This page follows one antibody Fv against a PDZ domain-containing protein from Caballeronia, as its sequence changes step by step. Every structure and every effect on binding described here is computed by a prediction model, not measured in a laboratory, so whether any of these designs really binds is unknown.

Target sequence: MRQDIEVGDHLLAINVEQKYNPADKAEAIGFNVRVIVTRHDGMPVRGSTLAEDSGELTGAHGPYTTVADAIAHGESWGRHFVARILGGAV

Starting template, heavy then light chain: VH: QVHLQQSGAELLRPGTSVKMSCKASGYTFTRYFIGWTKQRPGHGLEWIGDILPGYDVINYNEKFKGKATLTADKSSSTAYMQFSSLTSEDSAIYYCARLNLYGPPVFAMDYWGQGTSVTVSS VL: DIILTQDELSNPVTSGESVSISCRSSKSLVDGSGDIYLNWFLQRPGQSPQLLIYLLSNRLSGVSDRFSGSGSGTDFTLEISRVKAEDVGVYYCQQTWEVRLTFGGGTKLEIK

Here is the predicted structure of the unmutated complex.
Amino acid sequence: MRQDIEVGDHLLAINVEQKYNPADKAEAIGFNVRVIVTRHDGMPVRGSTLAEDSGELTGAHGPYTTVADAIAHGESWGRHFVARILGGAV
Amino acid sequence: QVHLQQSGAELLRPGTSVKMSCKASGYTFTRYFIGWTKQRPGHGLEWIGDILPGYDVINYNEKFKGKATLTADKSSSTAYMQFSSLTSEDSAIYYCARLNLYGPPVFAMDYWGQGTSVTVSS
Amino acid sequence: DIILTQDELSNPVTSGESVSISCRSSKSLVDGSGDIYLNWFLQRPGQSPQLLIYLLSNRLSGVSDRFSGSGSGTDFTLEISRVKAEDVGVYYCQQTWEVRLTFGGGTKLEIK
Repeated sequence: MRQDIEVGDHLLAINVEQKYNPADKAEAIGFNVRVIVTRHDGMPVRGSTLAEDSGELTGAHGPYTTVADAIAHGESWGRHFVARILGGAV
Repeated sequence: QVHLQQSGAELLRPGTSVKMSCKASGYTFTRYFIGWTKQRPGHGLEWIGDILPGYDVINYNEKFKGKATLTADKSSSTAYMQFSSLTSEDSAIYYCARLNLYGPPVFAMDYWGQGTSVTVSS
Repeated sequence: DIILTQDELSNPVTSGESVSISCRSSKSLVDGSGDIYLNWFLQRPGQSPQLLIYLLSNRLSGVSDRFSGSGSGTDFTLEISRVKAEDVGVYYCQQTWEVRLTFGGGTKLEIK
């Protein structure tokens, strides 16, 4: 599942995928989220980096129980990240 | 093991400037903000600003704009803070800290330097 | 600016008892995902601040389970059970909800 969200000049590509128990790959245990941040104009997000990859955002709160929860956390992360890069409010 | 090593204590005259350093090791220097905090007796902790090395992105507390200048050198993994026009109100301990953007602990200052004591003599 | 207000403890605490440290925010620190951007730090005498709790209630690895954070969008509490001599210092709350970070004024914990 993927959802794209625009935040000013940036695009948040929120990627959600099913997570499985590493000890039993038939057992689904929730959803992971990963956010790719790019700019609409094709300019780098930071330094020479065209896209920022969050990696898996499952830290304190994952895996998530629903796709909607995973998307909400991905969006929140992306908005806070963009705000710090721009030096503005979330 | 993440480590932030700050430069030594400074004794300075009013009206001069000071540049202090924060050398980072044990992580990818350009992926994390380095934030600076002032601690004066009776005033607690006060965020000055932070810098993302490699982006030249700098966020300042408005109170410190024009006073503080944040820079970073990627080749030495070192962040710097310069204060200008020193007064006795600038006498404090200054800390650098890494702001973790990813997680865990997400959006938290997880590693701190040992502090740099600045004394401005009148 | 987001203003964080911390109350003073009225008296030194007896070793082995529990204490609650409060923090109040001038604005809600909850985001659209329900995360609450409130951190807690301990600064022991002569040391740098150290992170204890992030996102309201998550203990950093290696922090004793005697420390517990809780609260709402504007009212927060750090609970310390079975207070020990090593818990002496100043406790700060911090918000990371917006780019301009702010700290509470600090709450000094002393043991009788």

Numbering runs sequentially along each chain, so it does not match the usual antibody schemes. Residues marked heavy or light belong to the binder; all others belong to the target.

The site combines a helical face (D69, A72, H73, S76, W77, H80, F81, A83, R84, I85) with loops around R46-G47, E52-T58, G59-A60, Y64 and G87-G88. It offers two arginines, R46 and R84, an acidic stretch at E52 and D53, and an aromatic ridge built from H73, W77, H80 and F81.

In the starting model, heavy D50 forms a salt bridge with R84, and heavy F33 and L99 lie against the same arginine. Heavy R31 pairs with E52 while sitting near the like charge of R46. Heavy L101, Y102 and F107 cover the ridge around W77. The light chain reaches H73 and S76 through D31, S33 and D35, and R84 through V99.

## Candidate 1: heavy N59->S

This mutation in CDR-H2 makes a poorer predicted binder, so the template stays. In the template, the side chain of heavy N59 hydrogen-bonds to the backbone of R84. Serine loses that bond and only grazes G87. Light S33 also loses its backbone hydrogen bond to S76. Serine's shorter side chain probably cannot make the same reach.

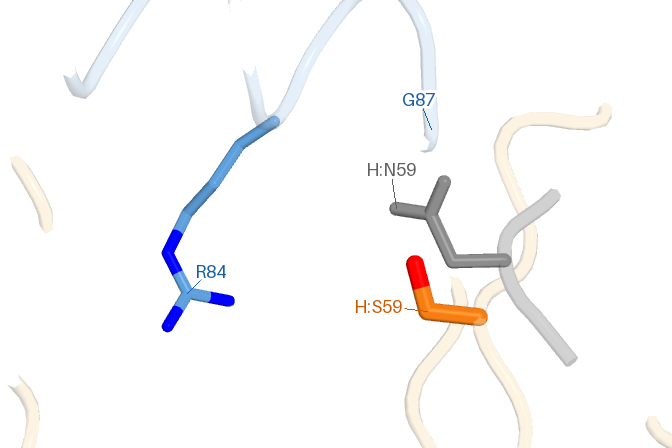
Heavy N59->S, with the old side chain in gray, the new one in orange and target residues R84 and G87 in blue. These views use one predicted model apiece and draw its polar contacts as dashes; the discussion ignores those that don't recur across predictions.

## Candidate 2: heavy R31->K

Predicted affinity is essentially unchanged by this CDR-H1 mutation, and the template is kept. Heavy R31 has a salt bridge with E52 but also sits close to the positive R46. Lysine keeps the awkward proximity to R46 and loses the salt bridge. Elsewhere, heavy N59 gains a hydrogen bond to the backbone of G88, which may help offset the loss.

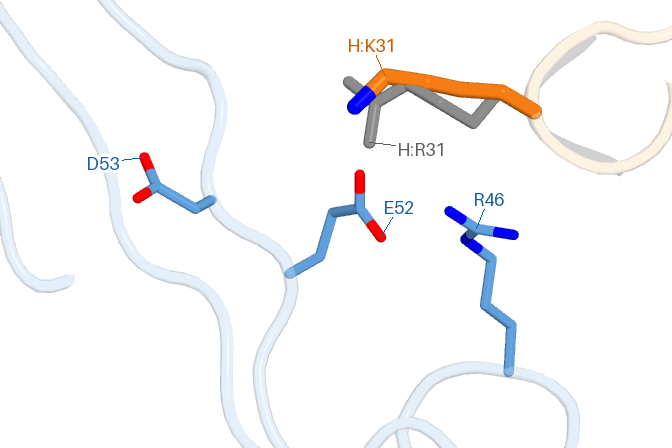
Heavy R31->K beside target residues R46, E52 and D53.

## Candidate 3: heavy L52->R/P105->V

One mutation lies in CDR-H2, the other in CDR-H3. Together they are expected to enhance affinity, and the pair becomes the new template. Heavy L52 merely brushes R46 and I85, whereas arginine there forms a salt bridge with E52. Heavy R31 gives up its own contacts with E52 and R46, so the pairing with E52 effectively changes hands. Heavy G103 gains a backbone-to-backbone hydrogen bond with S54, while heavy Y55 no longer rests on R46.

Position 105 has no lasting target contact before or after. The new charge pairing is a plausible source of the gain, but the two mutations are not tested apart.

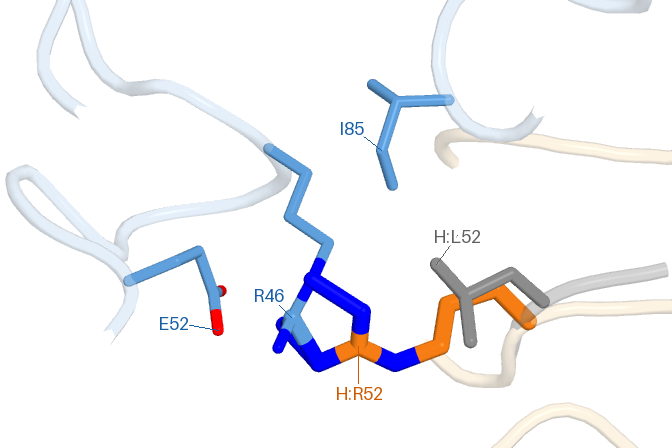
Heavy L52->R with target residues R46, E52 and I85.

## Candidate 4: heavy V106->H

Predicted affinity rises sharply with this single CDR-H3 mutation, which joins the template. Heavy V106 touches only W77. Histidine lies against L57, H73 and W77, and also hydrogen-bonds to H73. Nearby, light D31 gains a hydrogen bond to H73 and contact with S76, and light S33 reaches D69. A side chain that is both aromatic and polar likely suits this mixed surface better than a small aliphatic one.

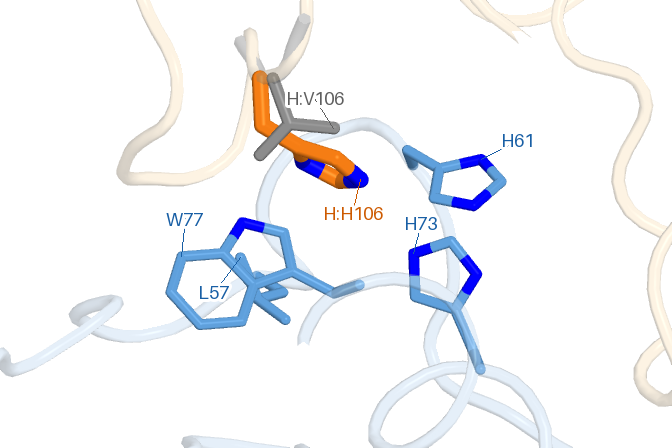
Heavy V106->H among target residues L57, H61, H73 and W77.

## Candidate 5: heavy D50->Q/D56->S/F107->A

This trio, two mutations in CDR-H2 and one in CDR-H3, is a far poorer predicted binder, and the template is unchanged. The model no longer places the binder dependably, so the new contacts cannot be read. What is at stake is clear from the template: heavy D50 has a salt bridge with R84, heavy F107 covers W77 and H80, and heavy D56 only skims A89. Glutamine has no charge to offer R84, and alanine has little surface for the aromatics. Either loss could matter; the trial does not separate them.

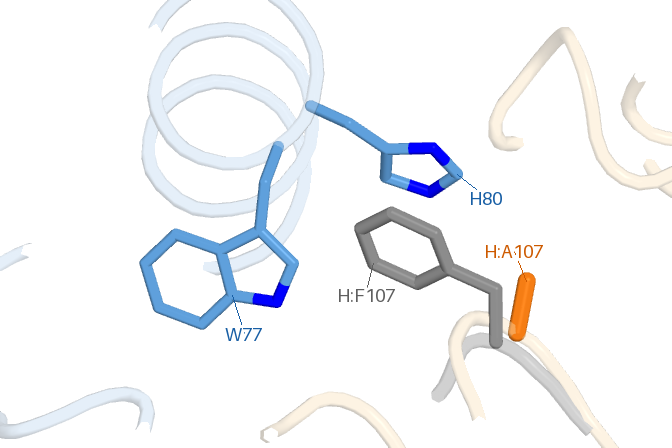
Heavy F107->A laid onto the earlier design's pose, with target residues W77 and H80.

## Candidate 6: heavy F33->Q/H106->M with light V99->Y

These mutations touch CDR-H1, CDR-H3 and CDR-L3, and predicted affinity falls steeply. The template carries on without them. Again the model finds no trustworthy placement. In the template, heavy F33 rests on R84, heavy H106 engages L57, H73 and W77, and light V99 touches A83 and R84 while its backbone hydrogen-bonds to R84. Methionine cannot replace histidine's polar contact with H73, which may contribute, but no single mutation can be blamed.

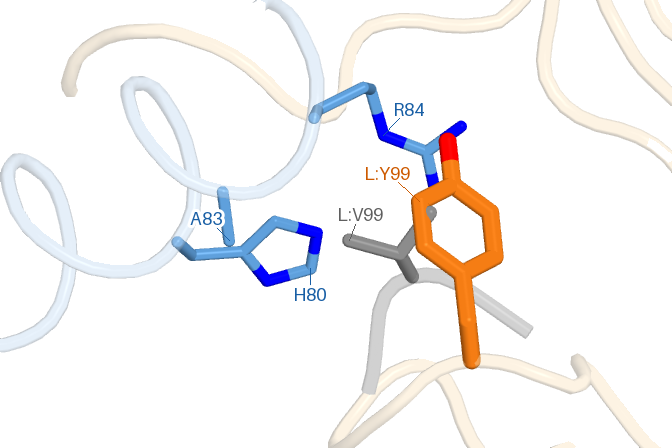
Light V99->Y laid onto the earlier design's pose, near target residues H80, A83 and R84.

## Candidate 7: heavy F33->E/Y102->T

With one mutation in CDR-H1 and one in CDR-H3, this candidate is predicted to bind about as well as the template, which stays. Heavy F33 gives up its contact with R84, and glutamate there forms a salt bridge with R46 instead. Heavy Y102 hydrogen-bonds to E52 and covers S54, W77 and F81; threonine keeps only S54. The salt bridge from heavy R52 to E52 also disappears. The new charge pair may compensate for some of what is lost.

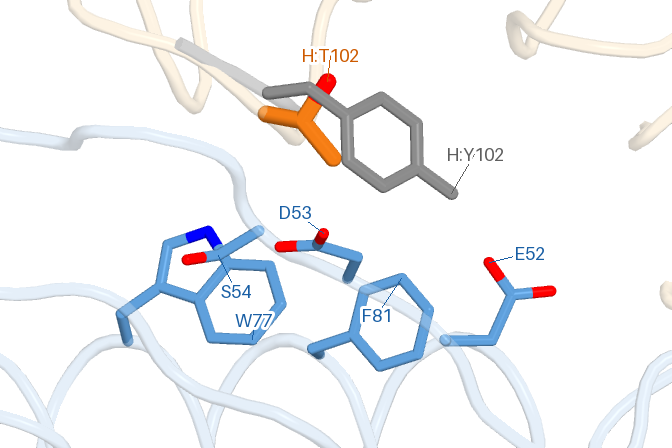
Heavy Y102->T with target residues E52, D53, S54, W77 and F81.

## Candidate 8: light Y54->K

This lone framework mutation is expected to reduce affinity severely, so the template remains. Light Y54 has only light contact with A60 and H61, and the lysine version has no reliable modelled placement. The contacts do not explain so large a drop from such a marginal position.

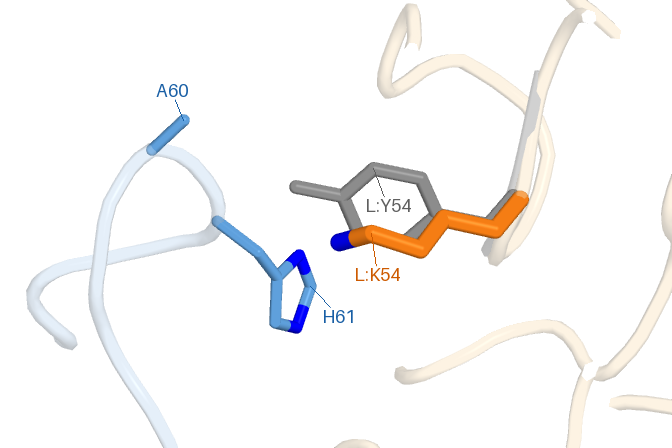
Light Y54->K laid onto the earlier design's pose, with target residues A60 and H61.

## Candidate 9: heavy V57->S/L101->I/Y102->E

Combining one CDR-H2 mutation with two in CDR-H3 gives a much poorer predicted binder; the template holds. Heavy V57 rests on R46 and I85, but serine just touches I85. Isoleucine at 101 keeps the backbone hydrogen bond to W77 and the contact with F81, losing R84. Heavy Y102 trades its hydrogen bond to E52 and its cover over S54, W77 and F81 for a faint touch on D53 and S54. A negative side chain beside E52 and D53 is probably unfavorable, though the three mutations arrive together.

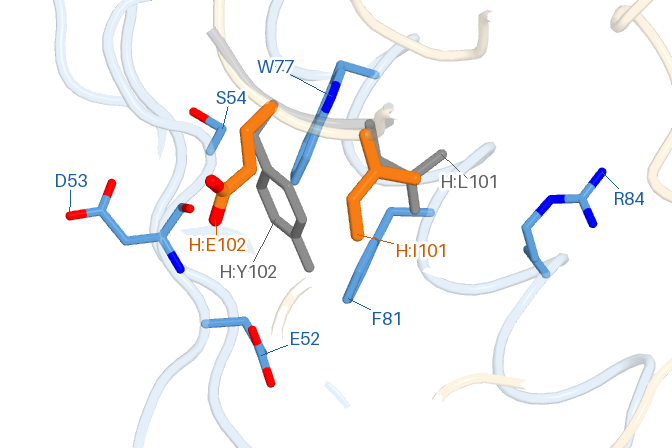
Heavy Y102->E and L101->I near target residues E52, D53, S54, W77, F81 and R84.

## Candidate 10: heavy D56->T with light T96->Y

Predicted affinity stays level for this pair from CDR-H2 and CDR-L3, and the template does not change. Heavy D56 has only a slight contact with A89, which threonine loses. Light T96 skims H80, while tyrosine lies properly against it. Heavy Y55 also gains contact with I85. The extra aromatic surface brings no visible benefit in the prediction, and the contacts do not show why.

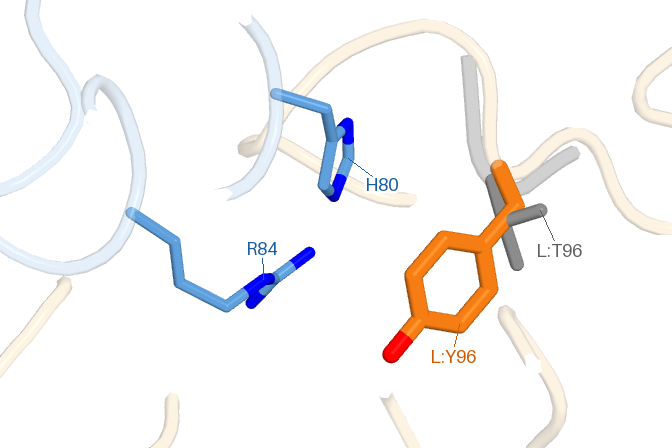
Light T96->Y with target residues H80 and R84.

## Candidate 11: heavy D56->V/H106->F/F107->Y

This CDR-H2 mutation and its two CDR-H3 partners sharply lower predicted affinity, leaving the template in place. Tyrosine at 107 still covers W77 and H80 and adds a hydrogen bond to the backbone of W77. Phenylalanine at 106, however, keeps only H73 of histidine's neighbors and loses the hydrogen bond there. Light D31 also loses its bond to H73, and light S33 its contact with D69. Phenylalanine's lack of a polar group may be part of the problem, but the combination leaves this unproven.

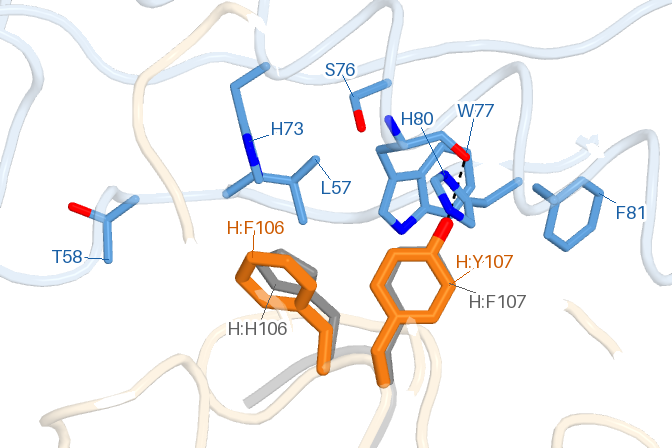
Heavy H106->F and F107->Y with target residues L57, T58, H73, S76, W77, H80 and F81.

## Candidate 12: heavy P104->T

The prediction barely distinguishes this CDR-H3 mutation from the template, which is retained. Heavy P104 rests on G59. Threonine leaves that contact but gains a backbone-to-backbone hydrogen bond with E56, while heavy H106 no longer lies against H73. The gain and the losses may roughly cancel.

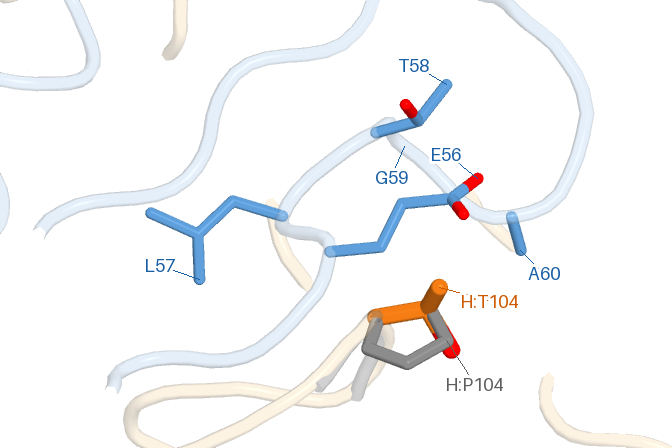
Heavy P104->T with target residues E56, L57, T58, G59 and A60.

## Candidate 13: heavy P104->K/F107->D with light D31->Y

Two CDR-H3 mutations and one in CDR-L1 yield a far poorer predicted binder, and the template stands. Lysine at 104 contacts T58 and gains a backbone hydrogen bond with E56. Light Y31 spreads over S76, R79 and H80 but gives up the hydrogen bond to H73. Heavy F107 covers W77 and H80, whereas aspartate only skims W77 and R84. Replacing an aromatic ring with a small charged group likely hurts here, although its share of the drop is unknown.

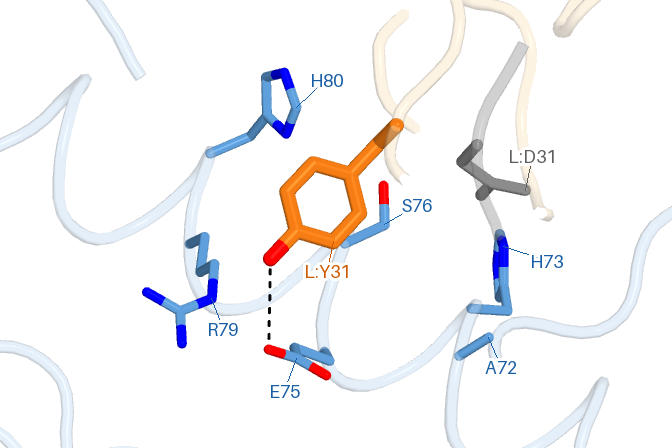
Light D31->Y among target residues A72, H73, E75, S76, R79 and H80.

## Candidate 14: heavy V57->A/Y102->L with light Y54->T

No clear change in predicted affinity follows from this set, spread over CDR-H2, CDR-H3 and the light framework. The template is kept. Alanine at 57 still touches I85 but not R46. Leucine at 102 retains S54 and W77 while losing F81 and the hydrogen bond to E52. Light T54 has no lasting contact. The hydrophobic cover that survives at 102 may be enough to limit the cost.

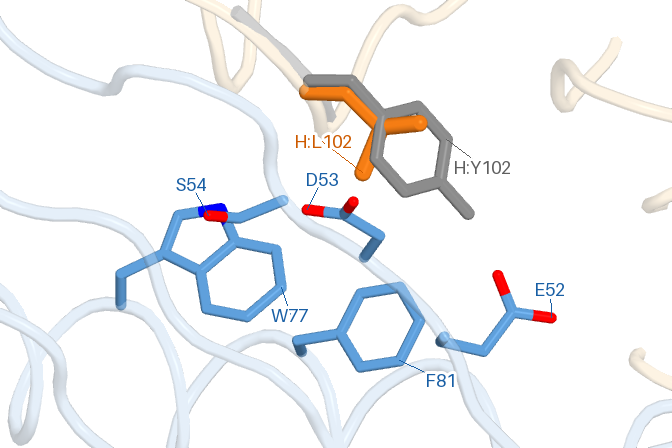
Heavy Y102->L with target residues E52, D53, S54, W77 and F81.

## Candidate 15: heavy T30->E/Y55->P with light Y54->N

This combination from CDR-H1, CDR-H2 and the light framework is a better predicted binder and becomes the new template. Heavy Y55 rests on R46 and G47 and hydrogen-bonds to T49. Proline keeps both resting contacts and exchanges the T49 bond for a backbone hydrogen bond to R46. Neither heavy E30 nor light N54 has a lasting target contact. Some contacts from heavy P104, heavy H106 and light N58 fade, so the contact changes do not plainly account for the gain, and no one mutation can claim it.

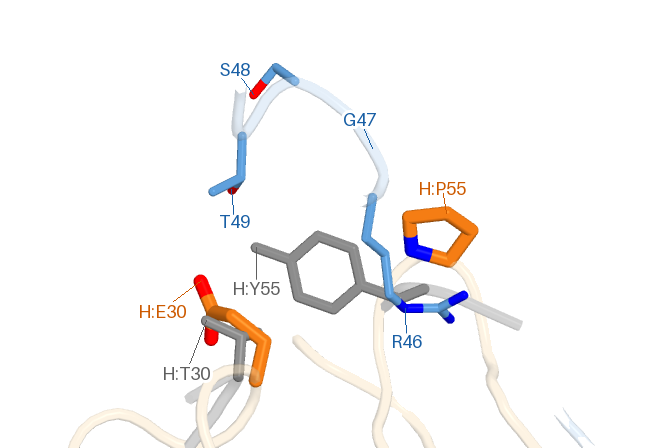
Heavy Y55->P and T30->E near target residues R46, G47, S48 and T49.

## Candidate 16: heavy G103->H

Predicted affinity drops heavily with this single CDR-H3 mutation, and the template is unchanged. Heavy G103 makes a backbone-to-backbone hydrogen bond with S54. Histidine loses it and only skims E56 and T58. Heavy H106 also loses its hydrogen bond to H73, heavy L101 its contact with R84, and heavy Y102 its contact with F81. A bulky side chain probably does not fit where glycine lets the loop come close.

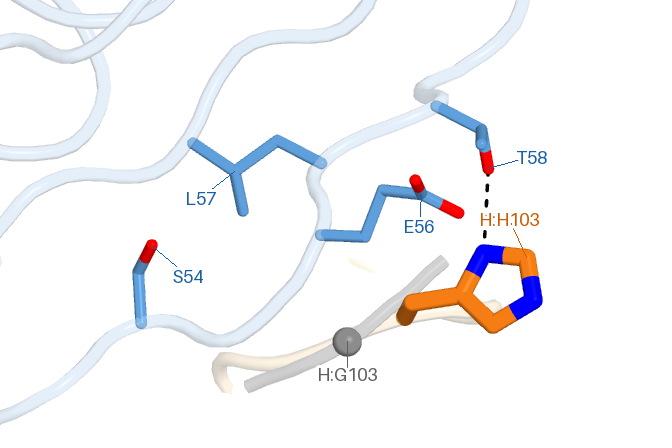
Heavy G103->H with target residues S54, E56, L57 and T58.

## The resulting design

The best design is the template from candidate 15. It carries heavy T30->E, L52->R, Y55->P, P105->V and V106->H, plus light Y54->N, and is predicted to bind far better than the start.

Final sequence, heavy then light chain: VH: QVHLQQSGAELLRPGTSVKMSCKASGYTFERYFIGWTKQRPGHGLEWIGDIRPGPDVINYNEKFKGKATLTADKSSSTAYMQFSSLTSEDSAIYYCARLNLYGPVHFAMDYWGQGTSVTVSS VL: DIILTQDELSNPVTSGESVSISCRSSKSLVDGSGDIYLNWFLQRPGQSPQLLINLLSNRLSGVSDRFSGSGSGTDFTLEISRVKAEDVGVYYCQQTWEVRLTFGGGTKLEIK

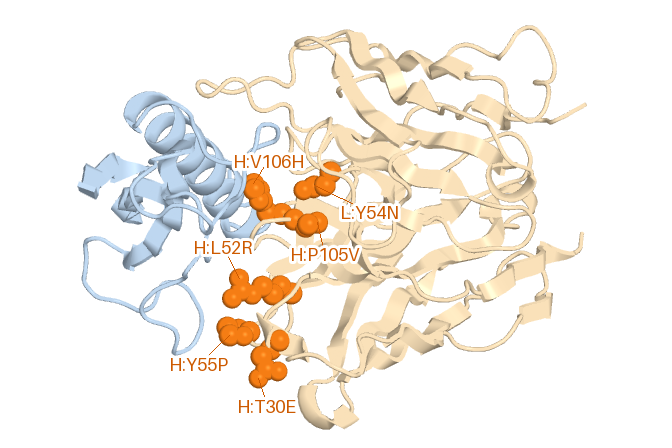
The whole final complex, with the target in pale blue, the binder in pale orange and the side chains that differ from the start as orange spheres.

## What this target wants from a binder

The clearest lesson is at heavy 106, facing L57, H73 and W77. The predictions favor histidine, which is aromatic and polar at once; valine is much weaker in a direct comparison, and methionine and phenylalanine appear only in failing combinations. Next to it, heavy 103 is best left as glycine, since histidine alone is costly.

Around R84, the predictions favor asparagine at heavy 59 over serine. Keeping the acid at heavy 50 is sensible for its salt bridge, though its loss is seen only alongside other mutations. Heavy F107 deserves similar caution: alanine, aspartate and even tyrosine all occur in failing sets, none tested alone.

Near the acidic E52 and D53, arginine at heavy 52 is favored, with the caveat that it arrives together with valine at 105. Heavy 102 tolerates threonine or leucine in mixed sets, while glutamate appears in a failing one, so a negative charge there looks risky. Lysine at heavy 31 is neutral. Proline at heavy 55, beside R46 and G47, belongs to an improving set but is not isolated.

At the edge, light 54 should not be lysine, while asparagine and threonine occur in sets that hold or gain. Threonine at heavy 104 is neutral. Overall, the predictions favor matched charges at the arginines and acids, aromatic cover over W77 and H80, and a slim loop beside S54.